# Reading a binder's interface with an archaeal AsnC-type protein

A phenylalanine sits at the heart of this binding site, on a strand whose backbone is available for pairing, with a helix alongside. The target is an archaeal HTH asnC-type domain-containing protein, and the binder is an 83-residue minibinder. All structures and binding effects here are computed, not measured.

Target sequence: MSELDETNKEILRLLCEDSRYQYTQIQKLLKKRGHSLTREAVEYRVKRMLENGTIQKFAMITDPEKLGYHLCAHITIQIADPDRCDEIGRWLASLPNTAYVHAAASLFDIGARIFFTDTRDLLSFLETLKKDSRIKSFTFDLIRKTYKVGPISPP

Starting binder: MKTKEEKAEEKFTEMLEALIDFALDNDKNLSAKIVVDIPVEDHMDPMDELAEAARRGDEEAVYRLAEELEPELSDGLRLRIRN

Initially, the binder's first strand pairs with target K136, F138, F140 and L142, while its first helix lies against target T119, L123 and F140, the central phenylalanine. Each variant is compared with the reference, meaning the best design so far.

## 1. Positions 12 and 36

Q: Do F to L at position 12 and V to T at position 36 improve predicted binding?

A: Yes, greatly, and this becomes the reference. Binder T36, in the loop after the strand, keeps valine's contacts and adds hydrogen bonds to the backbone of target I135 and K136. A hydroxyl on a valine-sized side chain plausibly suits this spot. Helix position 12 only grazes target K130 either way, though the changes are not tested separately.

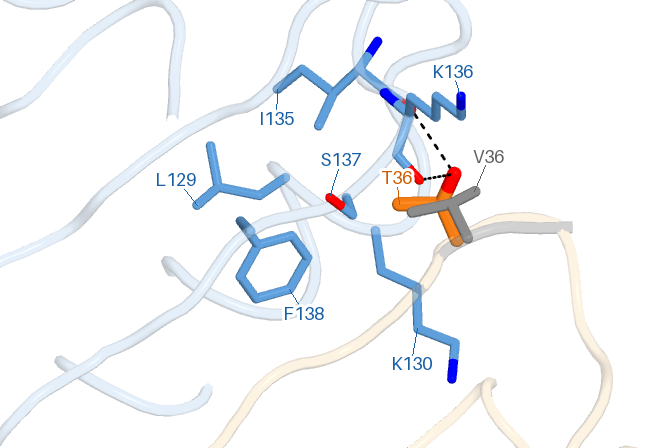
V to T at position 36 near target I135 and K136, with the old side chain gray, the new one orange and target residues blue. Here and below, any dashes link polar atoms that lie close in one sampled model; some don't hold up in repeat predictions, and the text doesn't count them.

## 2. Positions 34 and 35

Q: What is the net effect of I to F at position 34 and V to Q at position 35?

A: A predicted loss. On the binder strand, F34 stays paired with target F138 and reaches F140, but Q35 gives up valine's packing on target S137. Binder T36 also loses its packing on target I135. Replacing two strand-favoring, beta-branched residues may cost more than the aromatic contact offers.

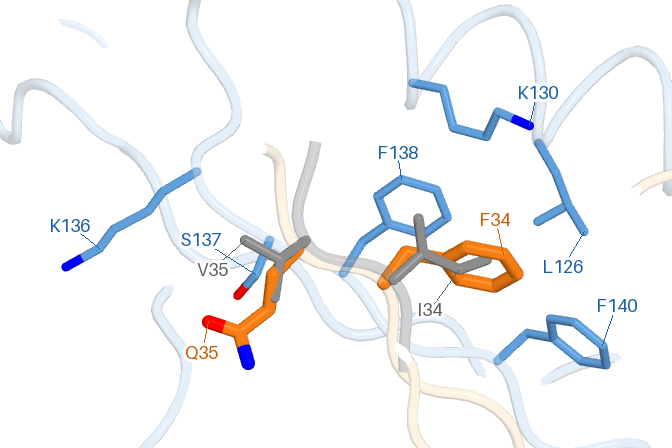
I to F at position 34 and V to Q at position 35, with target S137, F138 and F140.

## 3. Positions 17, 29 and 31

Q: Do E to N at position 17, N to Y at position 29 and S to D at position 31 push affinity up or down?

A: Down, by prediction. Shorter and neutral, binder N17 loses the helix's salt bridge to target R120, while D31 puts a negative charge beside target D141. Either could hurt. Binder Y29 preserves the contacts with target R144.

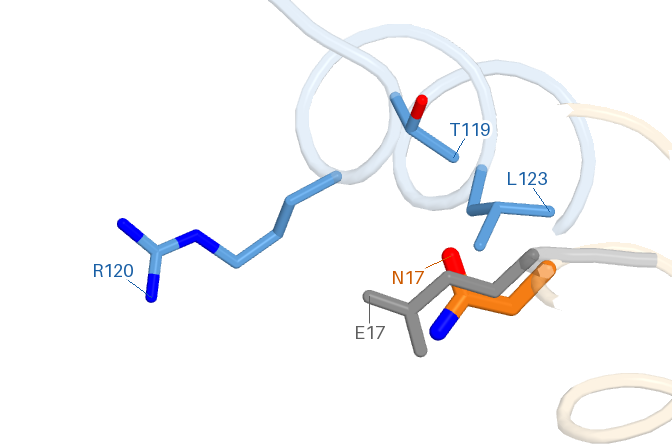
E to N at position 17, with target T119, R120 and L123.

## 4. Positions 23 and 35

Q: Do A to M at position 23 and V to M at position 35 make the association less stable?

A: Yes, it is predicted to be far less stable. Binder position 23 goes from grazing target L142 to no lasting contact, M35 still rests on target S137, and binder I20 leaves target L122. These small shifts do not explain so large a drop.

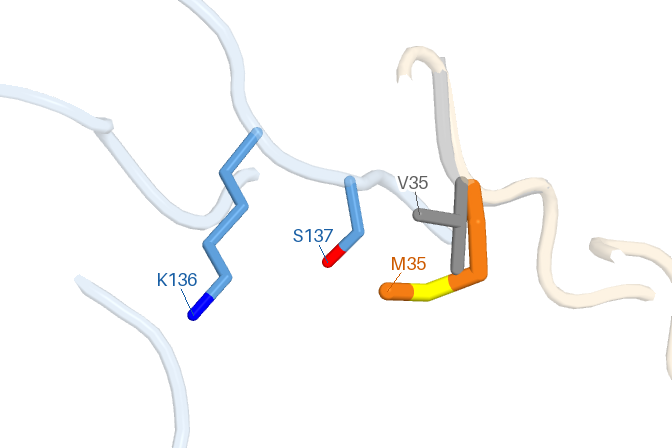
V to M at position 35, with target K136 and S137.

## 5. Positions 17, 20 and 34

Q: Is binding improved by E to F at position 17, I to L at position 20 and I to V at position 34?

A: No, predicted binding declines sharply, and the binder cannot be placed reliably. In the reference, binder E17 pairs with target R120, I20 nestles among target T119, L122, L123 and F140, and I34 lies on target F138. Losing the charge while reshaping both hydrophobic contacts may be too much.

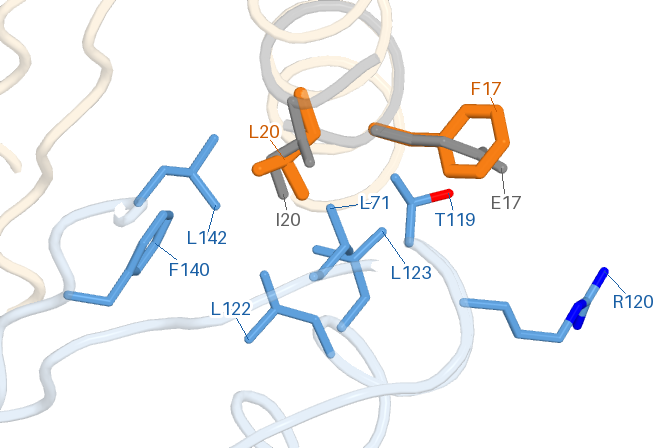
I to L at position 20 and E to F at position 17, with target R120, L122, L123 and F140.

## 6. Positions 27, 35 and 36

Q: What is the net result of D to N at position 27, V to A at position 35 and T to P at position 36?

A: A loss in modelled binding. Proline has neither a backbone NH nor a hydroxyl, and binder P36 loses threonine's hydrogen bonds to target I135 and K136, a likely contributor. Binder A35 only brushes target S137, and N27 hydrogen-bonds to target R144 without the former salt bridge.

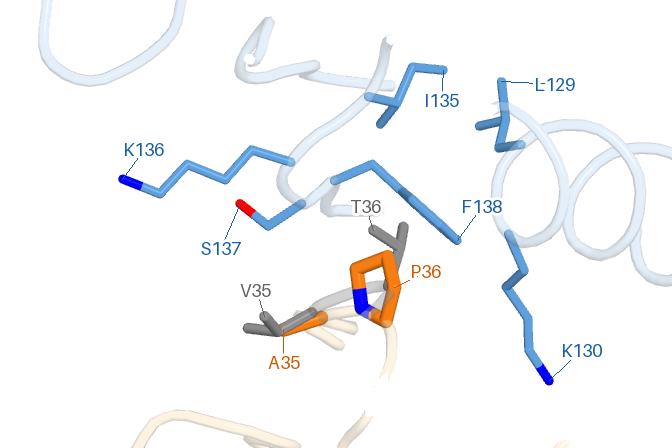
T to P at position 36 and V to A at position 35, with target I135, K136 and S137.

## 7. Positions 33 and 34

Q: Which way do K to F at position 33 and I to R at position 34 move affinity?

A: Up, by prediction, giving a new reference. Binder F33 spreads over target S137 as well as T139, so its ring may usefully cover this strand face. Binder R34 stays paired with target F138 and packs on K130, but brings like charges together, and binder E9 loses its salt bridge to that lysine.

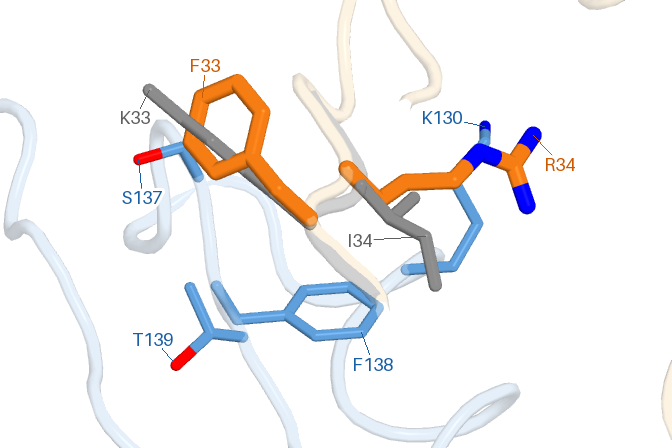
I to R at position 34 and K to F at position 33, with target K130, S137, F138 and T139.

## 8. Positions 27, 34 and 36

Q: Is the complex destabilized by D to M at position 27, R to S at position 34 and T to Q at position 36?

A: Yes, severely in the prediction, with no trustworthy binding arrangement. The changes remove the charge facing target R144, the long side chain against target K130 and F138, and the threonine hydroxyl by target I135 and K136. Their shares cannot be separated.

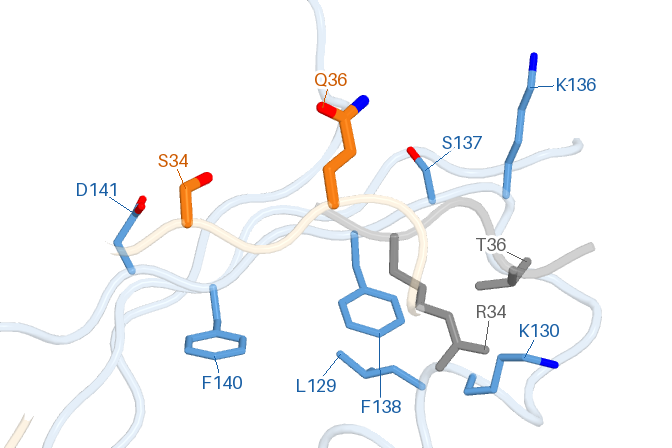
T to Q at position 36 and R to S at position 34, overlaid on the earlier design's pose, with target K130, K136 and F138.

## 9. Positions 8, 21 and 34

Q: Do A to G at position 8, D to E at position 21 and R to I at position 34 improve binding?

A: Yes, predicted binding improves, and all are carried forward. Binder I34 packs on target K130 and F138 without arginine's charge, and the salt bridge from binder E9 returns, suggesting relieved repulsion. Binder L12 now packs on target K130, and T13 hydrogen-bonds to target E127. Binder E21 keeps the hydrogen bond to target T119, while position 8 stays out of contact.

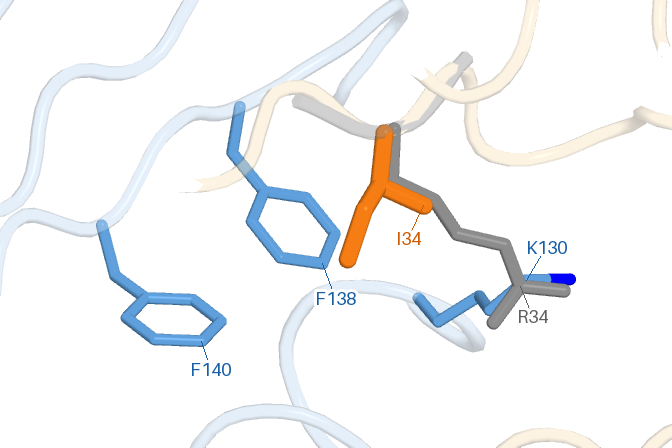
R to I at position 34, with target K130, F138 and F140.

## 10. Positions 27 and 39

Q: What net effect follows from D to G at position 27 and P to D at position 39?

A: Essentially none is predicted, so the reference stands. Both are binder loop positions. D27 by now only grazes target R144, and position 39 makes no lasting contact before or after, so there seems little to lose.

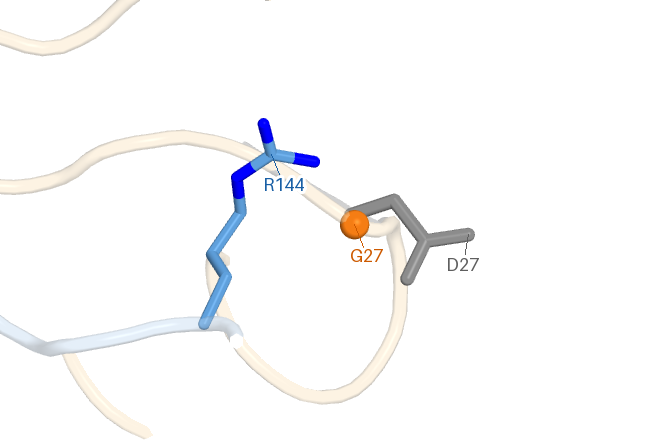
D to G at position 27, with target R144.

## 11. Positions 1 and 24

Q: Does affinity rise or fall with M to H at position 1 and L to Q at position 24?

A: It is predicted to fall. Binder position 1 stays clear of the target, making helix position 24 the likelier cause. Q24 still touches target L71 and adds a hydrogen bond to target T119, but a polar amide probably suits that leucine less well.

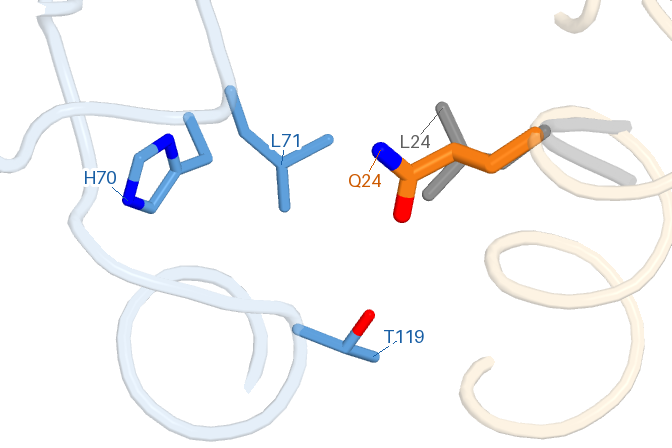
L to Q at position 24, with target H70, L71 and T119.

## 12. Positions 12, 17 and 24

Q: Do L to M at position 12, E to Y at position 17 and L to I at position 24 weaken the association?

A: Yes, the computed weakening is large. Binder M12 and I24 keep their partners, target K130 and L71. Binder Y17 lies across target T119, R120 and L123 but cannot form the salt bridge, suggesting that wider packing does not replace the charge.

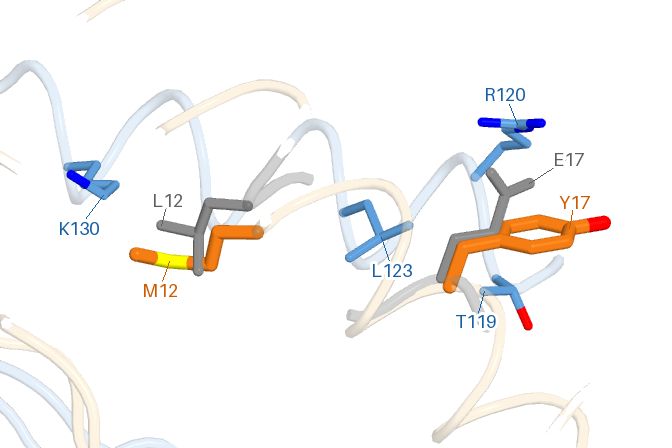
E to Y at position 17 and L to M at position 12, with target R120, L123 and K130.

## 13. Positions 12 and 17

Q: Is binding better with L to I at position 12 and E to Y at position 17?

A: No, it is predicted to be far worse. Binder Y17 again forfeits the salt bridge to target R120, strengthening that suspicion. However, binder I12 also loses touch with target K130, and T13 loses its hydrogen bond to target E127.

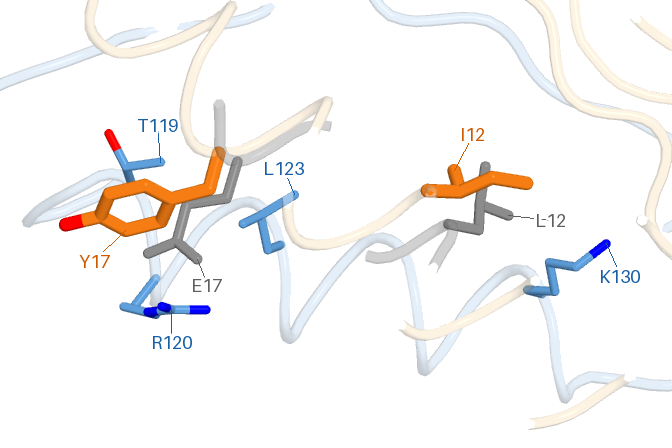
E to Y at position 17 and L to I at position 12, with target R120, L123 and K130.

## 14. Positions 12 and 35

Q: On balance, what do L to Q at position 12 and V to D at position 35 do?

A: They bring a large predicted loss. Binder Q12 trades packing on target K130 for a hydrogen bond. Binder D35, like the valine here, makes only glancing contact, but aspartate favors strands poorly. That may explain why neighboring T36 loses its backbone hydrogen bond to target K130 and its packing on I135.

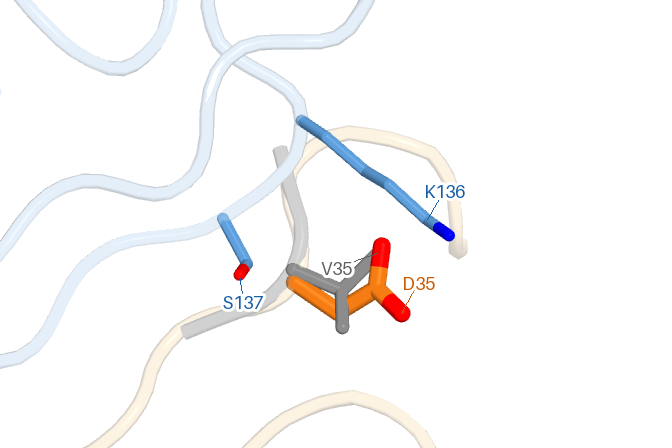
V to D at position 35, with target K136 and S137.

## 15. Positions 17 and 20

Q: Do E to M at position 17 and I to A at position 20 raise or lower affinity?

A: They lower it in the model. Binder M17 packs on target R120 without a salt bridge. Binder A20 is too short to reach target L122, L123 and F140, probably leaving that hydrophobic patch underfilled.

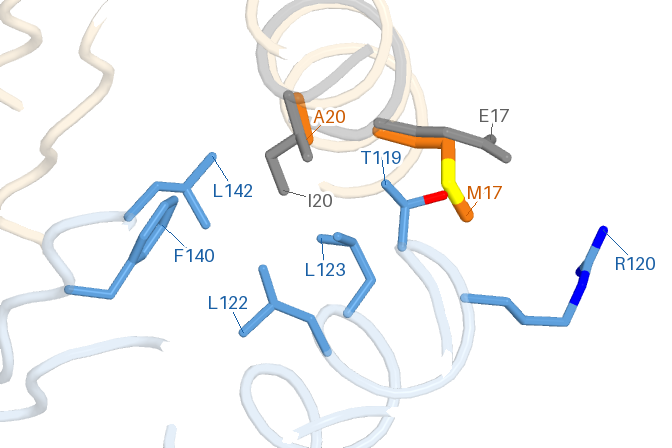
I to A at position 20 and E to M at position 17, with target R120, L122, L123 and F140.

## 16. Positions 32 and 72

Q: Do A to V at position 32 and E to Q at position 72 make the complex less stable?

A: No, predicted stability is about the same, and the reference stays. Binder V32 keeps alanine's backbone pairing and packing with target F140, so the extra bulk appears tolerated. Position 72, on the binder's third helix, makes no lasting target contact.

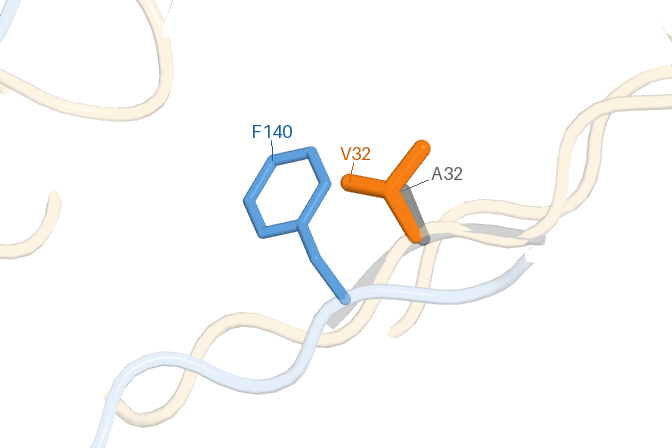
A to V at position 32, with target F140.

## What this target wants

The best design is variant 9, which differs from the start at G8, L12, E21, F33 and T36. It is predicted to bind far better, with a confidently modelled interface.

Final binder: MKTKEEKGEEKLTEMLEALIEFALDNDKNLSAFIVTDIPVEDHMDPMDELAEAARRGDEEAVYRLAEELEPELSDGLRLRIRN

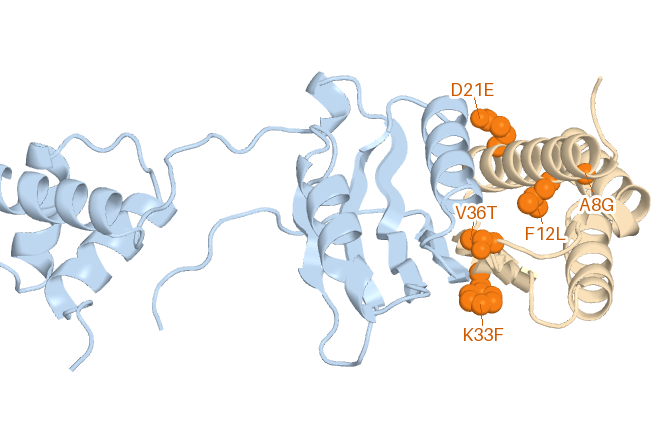
The final complex, with the target pale blue, the binder pale orange and side chains that differ from the start as orange spheres.

The predictions favor a binder strand paired through positions 30, 32 and 34 with target L142, F140 and F138, followed by a threonine at 36 that hydrogen-bonds to the target backbone. They favor an aromatic ring at 33, alanine or valine at 32, isoleucine at 34 and valine at 35.

On the binder helix, they favor branched hydrophobic residues: L12 against target K130, I20 against target L122, L123 and F140, and L24 against target L71. Acidic side chains suit the surroundings, with binder E9 facing target K130, E17 facing R120 and E21 hydrogen-bonding to T119.

The predictions disfavor losing the charge at binder position 17, shrinking 20, making 12 or 24 polar, putting proline at 36, and placing like charges beside target K130 or D141. Because every variant combines changes, these individual preferences remain inferences.